Researcher: The target is a DUF4468 domain-containing protein from Prevotellaceae, with this sequence: MKRILFLLSFALMGVLNMAAQGRVQGSFAPLKGESRVNFDMVFMNIHGMSEADFSTYETDWQKDKPEVVGIFTNDANRTLGDGLTIGHFPDAPYTLKVVVNSVSTKGDYLCDVLLLDAQQHEIARIDALKTRGGVWGTKLNLIKQGAESAGKACGKALKAALKKVGK

The binder is a nanobody, starting from this sequence: EVQLVESGGGLVQPGGSLTLSCAASGSTFNINNMAWYRQAPGKKRELVAGITRGGIIDYMDSVKGRFTISRDNAKNSVYLQMNSLRAEDTAVYYCAAMQYEGYIREIYWGQGTLVTVSS

This is the structural model for those sequences.
Amino acid sequence: MKRILFLLSFALMGVLNMAAQGRVQGSFAPLKGESRVNFDMVFMNIHGMSEADFSTYETDWQKDKPEVVGIFTNDANRTLGDGLTIGHFPDAPYTLKVVVNSVSTKGDYLCDVLLLDAQQHEIARIDALKTRGGVWGTKLNLIKQGAESAGKACGKALKAALKKVGK
Amino acid sequence: EVQLVESGGGLVQPGGSLTLSCAASGSTFNINNMAWYRQAPGKKRELVAGITRGGIIDYMDSVKGRFTISRDNAKNSVYLQMNSLRAEDTAVYYCAAMQYEGYIREIYWGQGTLVTVSS
């Protein structure tokens, strides 16, 4: 009885995680009329640490972070490829905010993708994008390889969400 | 599916140079990383050098300063310039391409090209 309930509970938790991955809430329709969207990226957890603690642990992090953000946006844009550009556009009416909930020691990312209006109110989101990082390199190189994978997944998910909105 | 074709292997004397090339074809849009591995007789296949689409590079210690990896994303090709070759560099060299699709990671391998460093 208890062994069966434990195994069933573990399997159910795995199924719930897969069902939540990539779930779209709200509408990305406002982006259909735009050629540019502003970008913001925040890291809640890196290698089991807050970003502040990780910056103390890995002293090159703040220097490398802009490159990580650039890698993410470059791969997202390459994959998105339908006339919308994600970048540093502070005057754009909408912001795409990526919340990195965790980066593992192997460079695996778990992200939520938020669409914010000009008042920074959330109008849509894509939940629980989970991606696998690379297999070689230093600690910082694995975070950068993970950003390539996560950026690709973000661009693909956003492209799919925009297709669902119609023309 | 991605197909990888290596070229440039051969026989060379110690201190010599070779350039390996690898061209990817098929579903190449999604390739993230490309790399060169090598396998000498009786040894495990090992990473020689890797390069991402964005230009992140890593080398094994024994080839640093002698080998240079480069990539042409437009041609879906990766190159390995090998200088100051030593007998210990003798191996079959394999091109590898890695494709990420969410949490799935796929690795494609070429058939290999033999490099022999001998007098």

Where does it sit?

Modeller: It covers a target loop running from Arg132 to Thr138, which includes Trp136, the strand just before it, and a helix carrying Gln145, Glu148, Ser149 and Lys152. Numbering is sequential along each chain, with no antibody scheme. Every structure and binding outcome here comes from computation rather than experiment.

Researcher: What happens when binder Gly102 goes to Arg?

Modeller: The modelled interface deteriorates. Gly102, in CDR3, forms a backbone-to-backbone hydrogen bond with target Arg132, and the mutant cannot be placed reliably. A long, positive side chain may fit poorly beside that arginine. The starting sequence remains the working design.

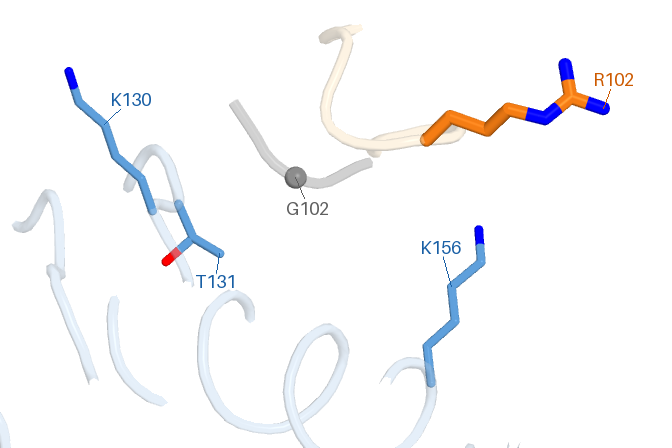
Gly102 to Arg is overlaid on the earlier pose near target Lys130, Thr131 and Lys156, with the old side chain gray, the new one orange and target residues blue. Here and below, any dashes link polar atoms that lie close in one sampled model; some don't hold up in repeat predictions, and the text doesn't count them.

Researcher: And Gly50 to Phe with Tyr100 to Ser?

Modeller: The calculation disfavors the pair. Gly50, in CDR2, grazes target Trp136, while Tyr100, in CDR3, lies against target Gly133, Gly134 and Ser149. The mutant has no dependable pose, so added bulk at one position and lost packing at the other are both possible causes.

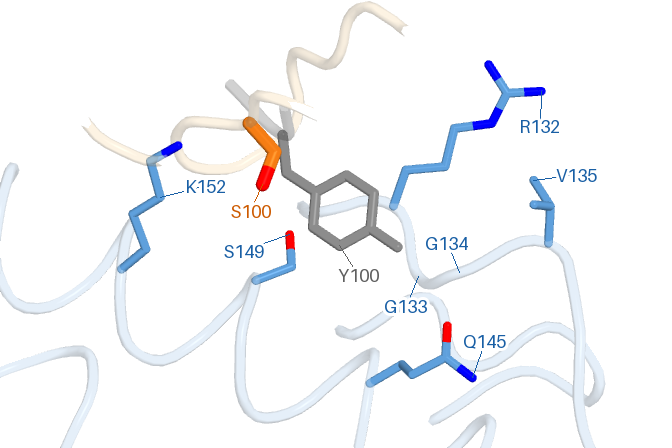
Tyr100 to Ser is overlaid on the earlier pose near target Gly133, Gly134 and Ser149.

Researcher: What about Asn33 to Ser with Ile104 to Asp?

Modeller: Predicted affinity rises, and this becomes the working design. In CDR1, Asn33 rests on target Trp136 and hydrogen-bonds to Gln145, whereas serine only brushes Trp136. Position 104 has no stable target contact either way. Binder Ile56 gains packing against target Gln145 and Glu148, although binder Phe29 loses its hold on Arg78 and binder Glu101 its salt bridge to Lys152. The smaller serine might let CDR2 settle closer, but neither replacement can be credited alone.

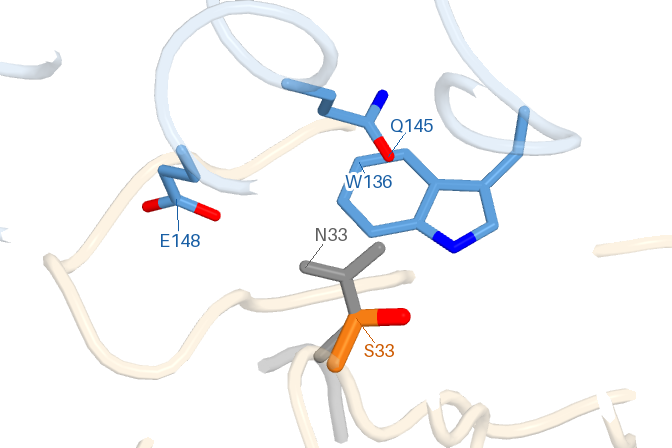
Asn33 to Ser is shown with target Trp136, Gln145 and Glu148.

Researcher: How does Asn30 to Tyr with Ile56 to Gln fare?

Modeller: The modelled interface deteriorates sharply. In the working design, Asn30 hydrogen-bonds to target Lys152, and Ile56 lies along target Lys144, Gln145 and Glu148. The mutant's placement is uncertain. Polar glutamine may cover the carbon stems of those helix side chains poorly, though the tyrosine could also be responsible.

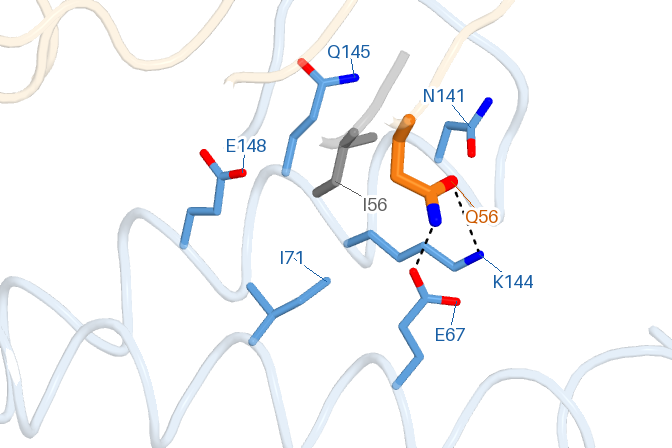
Ile56 to Gln is shown with target Ile71, Lys144, Gln145 and Glu148.

Researcher: And Tyr103 to Thr?

Modeller: Predicted affinity holds about level, so tyrosine stays. This CDR3 residue hydrogen-bonds to target Asp108, pairs backbones with Lys130 and stretches across Lys130, Thr131 and Arg132. Threonine keeps only the packing against Lys130, and binder Tyr100 loses its bond to target Gly133. Binder Glu101 regains its salt bridge with Lys152, perhaps compensating.

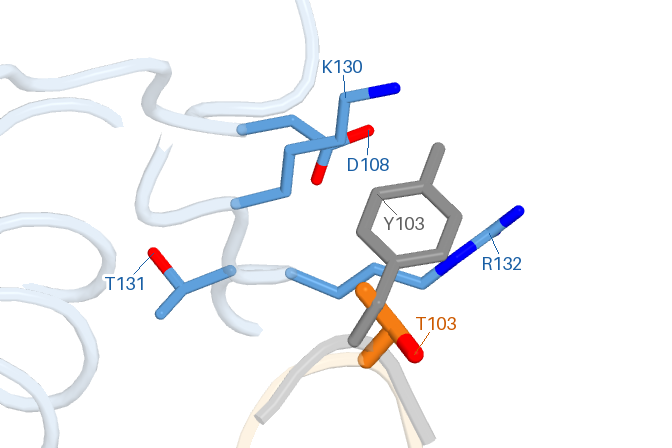
Tyr103 to Thr is shown with target Asp108, Lys130, Thr131 and Arg132.

Researcher: What does Ser33 to Phe do?

Modeller: It is strongly disfavored by the calculation. Serine sits just within reach of target Trp136, and with phenylalanine no trustworthy pose emerges. There is probably too little room for a ring.

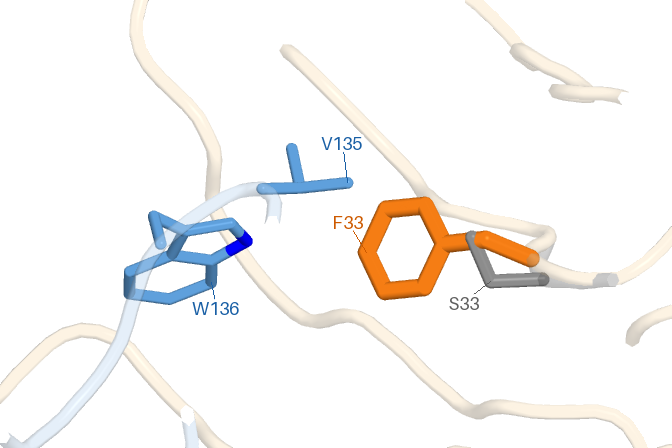
Ser33 to Phe is shown beside target Val135 and Trp136.

Researcher: And Asn30 to Arg with Gly50 to Tyr?

Modeller: Predicted affinity falls. Tyr50 lies against target Trp136 and Gly137, hydrogen-bonding to Asn141, Gln145 and the Trp136 backbone, and binder Ala35 and Tyr37 also reach Trp136. However, Arg30 gives up the bond to target Lys152, and binder Thr52 loses its packing on Trp136 and Glu148. The new contacts may not repay those lost.

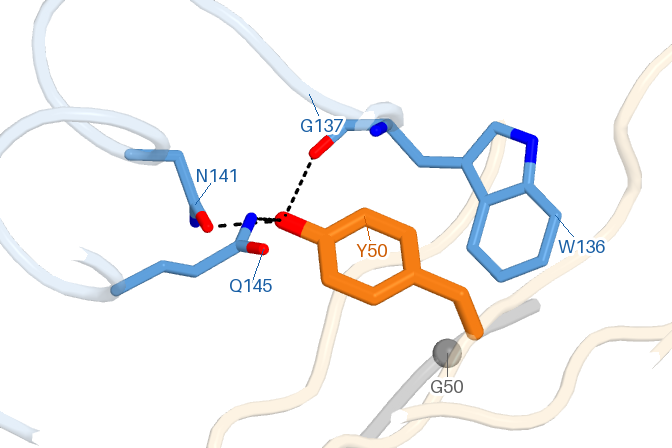
Gly50 to Tyr is shown with target Trp136, Gly137, Asn141 and Gln145.

Researcher: What about Tyr103 to Phe?

Modeller: The modelled interface is essentially as good as before, and tyrosine is kept. Phenylalanine lacks the hydrogen bonds to target Asp108 and Lys130 but still covers the same patch, suggesting that the hydroxyl contributes little.

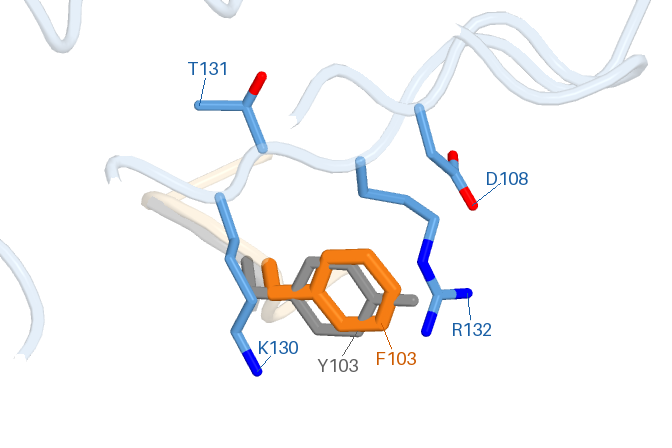
Tyr103 to Phe is shown with target Asp108, Lys130, Thr131 and Arg132.

Researcher: And Gly54 to Arg?

Modeller: The calculation disfavors it. The backbone of Gly54, in CDR2, hydrogen-bonds to target Glu148. Arginine instead leans on target Asn74 and Glu148 and forms a salt bridge with Asp75, while binder Ile56 loses its packing against Gln145 and Glu148. The close fit of CDR2 to the helix seems worth more than the added charge pair.

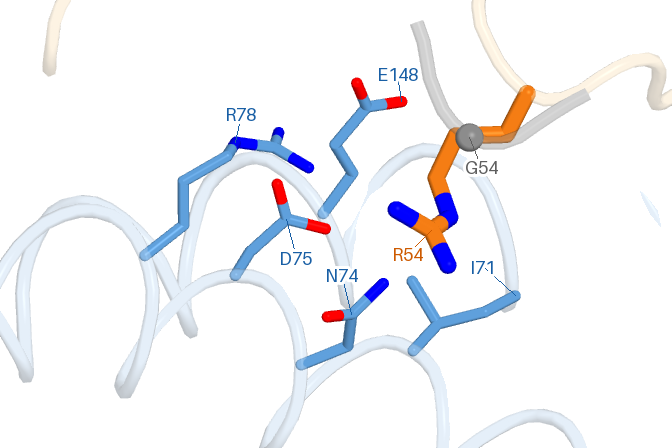
Gly54 to Arg is shown with target Asn74, Asp75 and Glu148.

Researcher: How does Ser33 to Tyr fare?

Modeller: Predicted affinity falls steeply. Serine's light contact with target Trp136 gives way to a complex that cannot be modelled with confidence. As with phenylalanine, crowding is the likely reason.

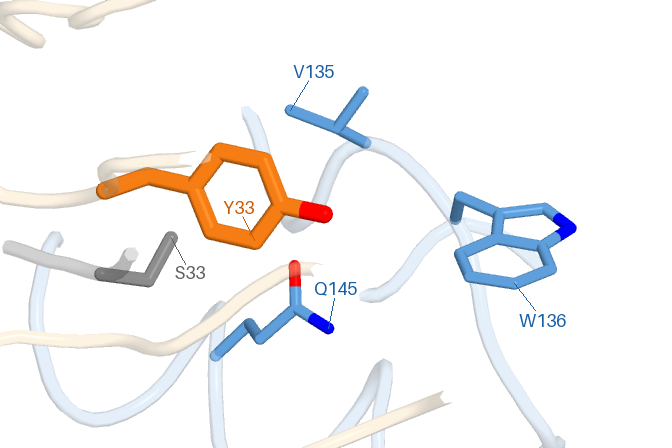
Ser33 to Tyr is shown with target Val135, Trp136 and Gln145.

Researcher: And Thr52 to Tyr with Arg105 to Gln?

Modeller: The modelled interface deteriorates greatly. Thr52, in CDR2, nestles among target Trp136, Gln145 and Glu148, hydrogen-bonding to the last. Arg105, in CDR3, contacts target Val135 and bonds to the Gly133 backbone, despite the like charge of nearby Arg132. With no reliable pose for the mutant, the contacts cannot apportion the loss.

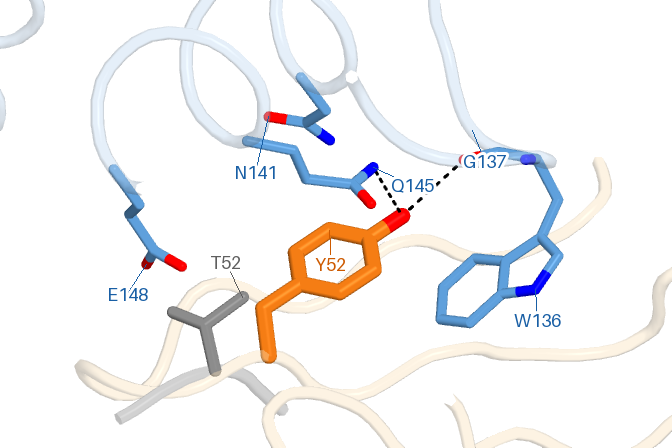
Thr52 to Tyr is shown with target Trp136, Asn141, Gln145 and Glu148.

Researcher: What about Thr52 to Tyr alone?

Modeller: It is heavily disfavored by the calculation, so this replacement is enough for a large loss. The ring lies against target Ile71, Lys144 and Glu148, without threonine's hydrogen bond or its Trp136 contact. Binder Ile56 slips from Gln145 and Glu148, and binder Asp58 from Trp136. Compact threonine apparently fits between loop and helix, where tyrosine unsettles its neighbours.

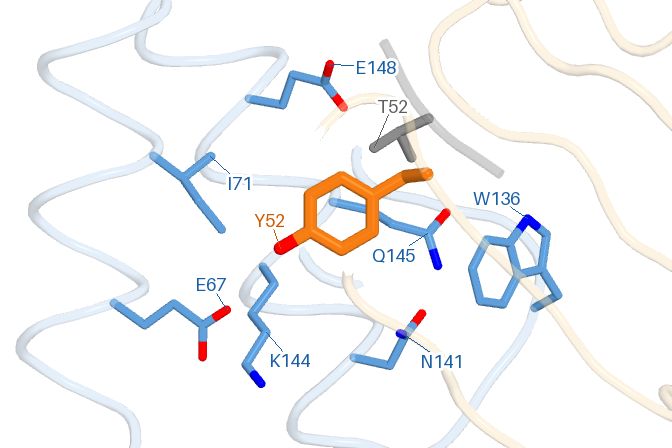
Thr52 to Tyr is shown with target Ile71, Trp136, Lys144 and Glu148.

Researcher: And Gly55 to Lys?

Modeller: Predicted affinity hardly moves, and glycine stays. Neither residue makes lasting contact with the target from this CDR2 position, which probably explains the tolerance.

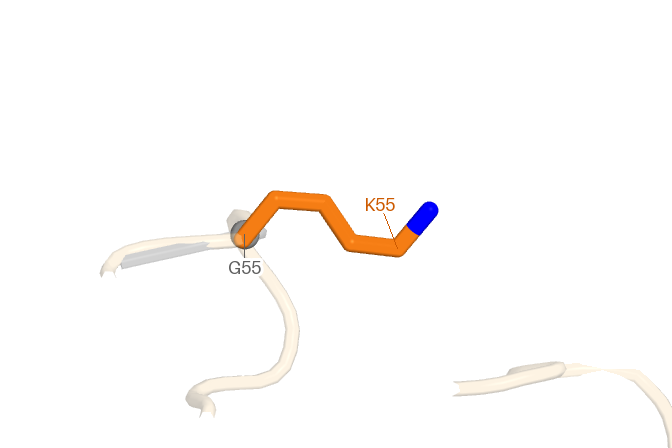
Gly55 to Lys is shown with no target residue near enough to draw.

Researcher: What does Asn32 to Tyr with Tyr100 to Ile do?

Modeller: The modelled interface deteriorates badly. Asn32, in CDR1, skims target Ser149 and Lys152. Tyr100 rests on target Gly133, hydrogen-bonds to its backbone, and uses its own backbone to bond to Lys152. The mutant's pose is too uncertain to show which replacement is at fault.

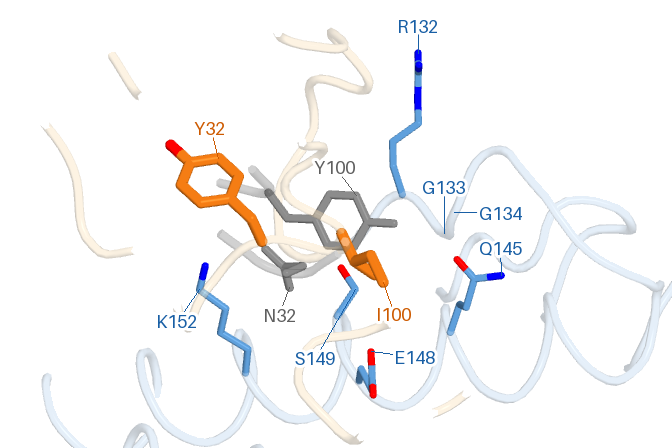
Asn32 to Tyr and Tyr100 to Ile are overlaid on the earlier pose near target Gly133, Ser149 and Lys152.

Researcher: And Tyr100 to Ile alone?

Modeller: Predicted affinity rises sharply, making this the working design. Isoleucine trades the Gly133 contacts for packing against target Arg132 and keeps the backbone bond to Lys152, although binder Asn30 loses its own bond to that lysine. A compact, branched hydrophobic group may suit the arginine's carbon stem better than a ring or a small polar group. This also points to Tyr32 as the liability in the preceding pair.

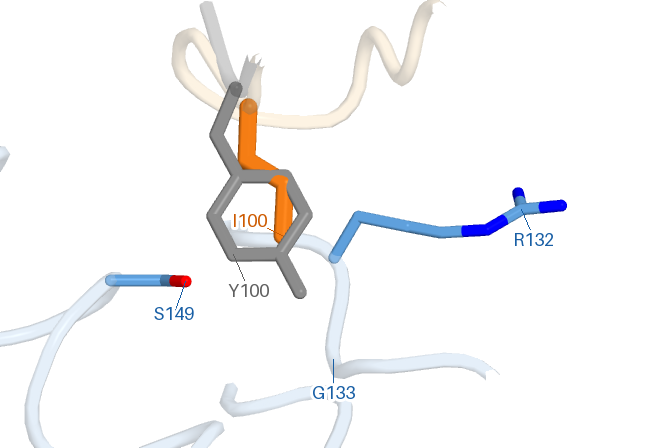
Tyr100 to Ile is shown with the old binder overlaid on the new pose, near target Arg132, Gly133 and Ser149.

Researcher: How does Phe29 to Asp with Asn32 to Phe fare?

Modeller: The calculation favors the pair, and both join the working design. Asn32, which by now hydrogen-bonds to target Ser149 and Lys152, gives way to a ring lying across Gln145, Glu148 and Ser149. Position 29 exchanges a glancing contact with target Arg78 for one with Lys152. Binder Asn30 regains its Lys152 bond, while Ile100 loses its own, Thr52 loses packing on Glu148, and Tyr103 loses its Asp108 bond. Covering the helix plausibly helps, though the replacements are not separated. Given the Tyr32 result, that spot may accept a ring but not an added hydroxyl.

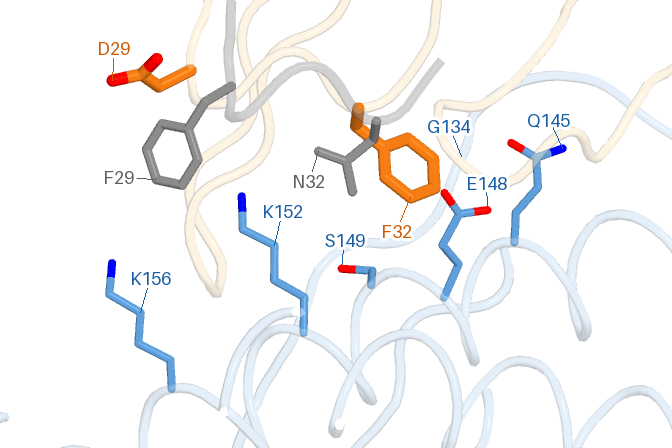
Phe29 to Asp and Asn32 to Phe are shown with target Gln145, Glu148, Ser149 and Lys152.

Researcher: And Asp29 to Ser?

Modeller: The calculation has no real preference, so aspartate stays. Both residues only graze target Lys152. The negative charge therefore seems unimportant, though the earlier removal of Phe29 could still matter.

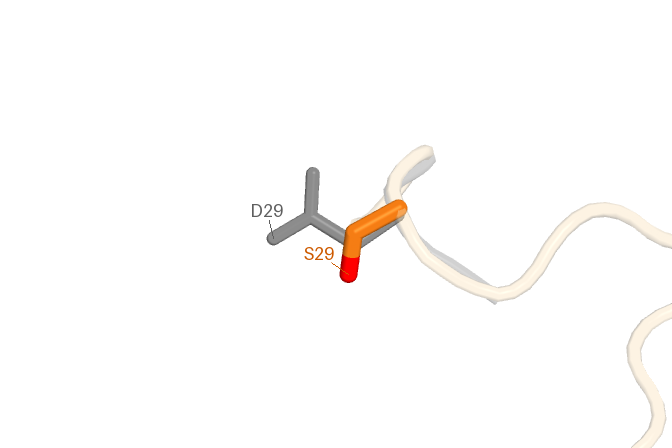
Asp29 to Ser is shown with no target residue near enough to draw.

Researcher: What about Phe32 to Trp with Ser33 to Gly?

Modeller: Predicted affinity falls a long way, and neither is kept. Phe32 covers the target helix and Ser33 borders target Trp136, but the mutant has no convincing placement. Tryptophan may be too large, glycine may loosen CDR1, or both.

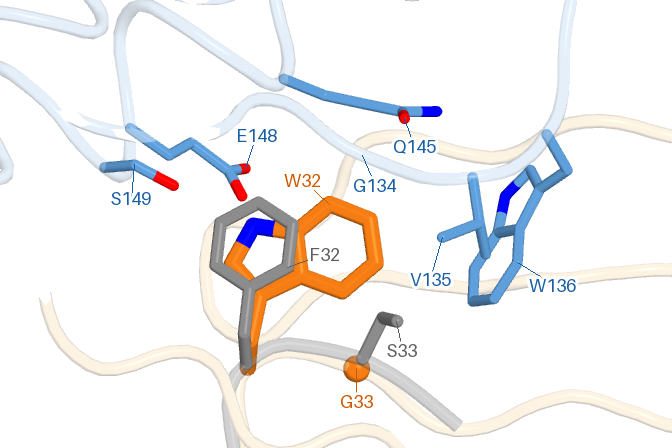
Phe32 to Trp and Ser33 to Gly are shown with target Trp136, Gln145, Glu148 and Ser149.

Researcher: Which design ranks highest overall?

Modeller: The one carrying Phe29 to Asp, Asn32 to Phe, Asn33 to Ser, Tyr100 to Ile and Ile104 to Asp. Its interface is confidently modelled, and its predicted affinity is far above the start's. Its sequence is: EVQLVESGGGLVQPGGSLTLSCAASGSTDNIFSMAWYRQAPGKKRELVAGITRGGIIDYMDSVKGRFTISRDNAKNSVYLQMNSLRAEDTAVYYCAAMQIEGYDREIYWGQGTLVTVSS

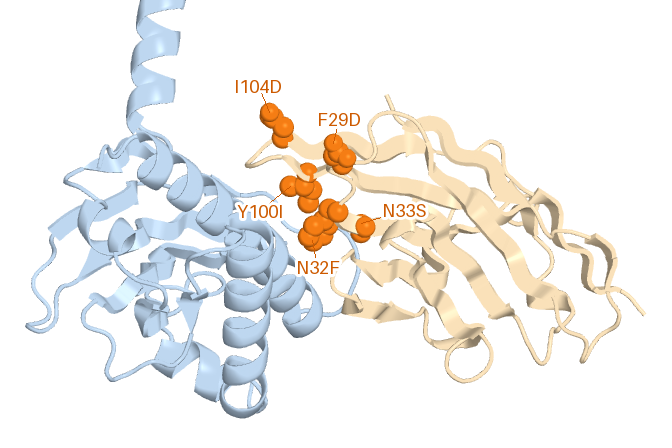
The whole final complex shows the target in pale blue and the binder in pale orange, with side chains that differ from the start as orange spheres.

Researcher: So what does this target want from a binder?

Modeller: Along the target helix, the predictions favor a close-fitting CDR2, with compact Thr52 and the Gly54 backbone bonding to Glu148 and hydrophobic Ile56 alongside. The preferred CDR1 has a plain phenyl ring at 32 and a small serine at 33, though each arrives with a partner replacement. Binder Leu47, Thr52 and Asp58 surround target Trp136.

At target Arg132, the predictions favor branched, hydrophobic Ile100, the clearest single gain, and Gly102 with its backbone pairing. Binder Met98 and Arg105 also contact the loop, while Asn30 and acidic Glu101 meet target Lys152 and Lys156 respectively. Binder positions 29, 55 and 103 tolerate the single replacements tried.

The calculations argue against aromatic rings at binder position 33, tyrosine at 32 or 52, and arginine at 54 or 102. Rings at 50 and tryptophan at 32 are suspect too, though seen only in pairs. Added bulk tends to be disfavored when its new contacts cost CDR2 its fit against the helix.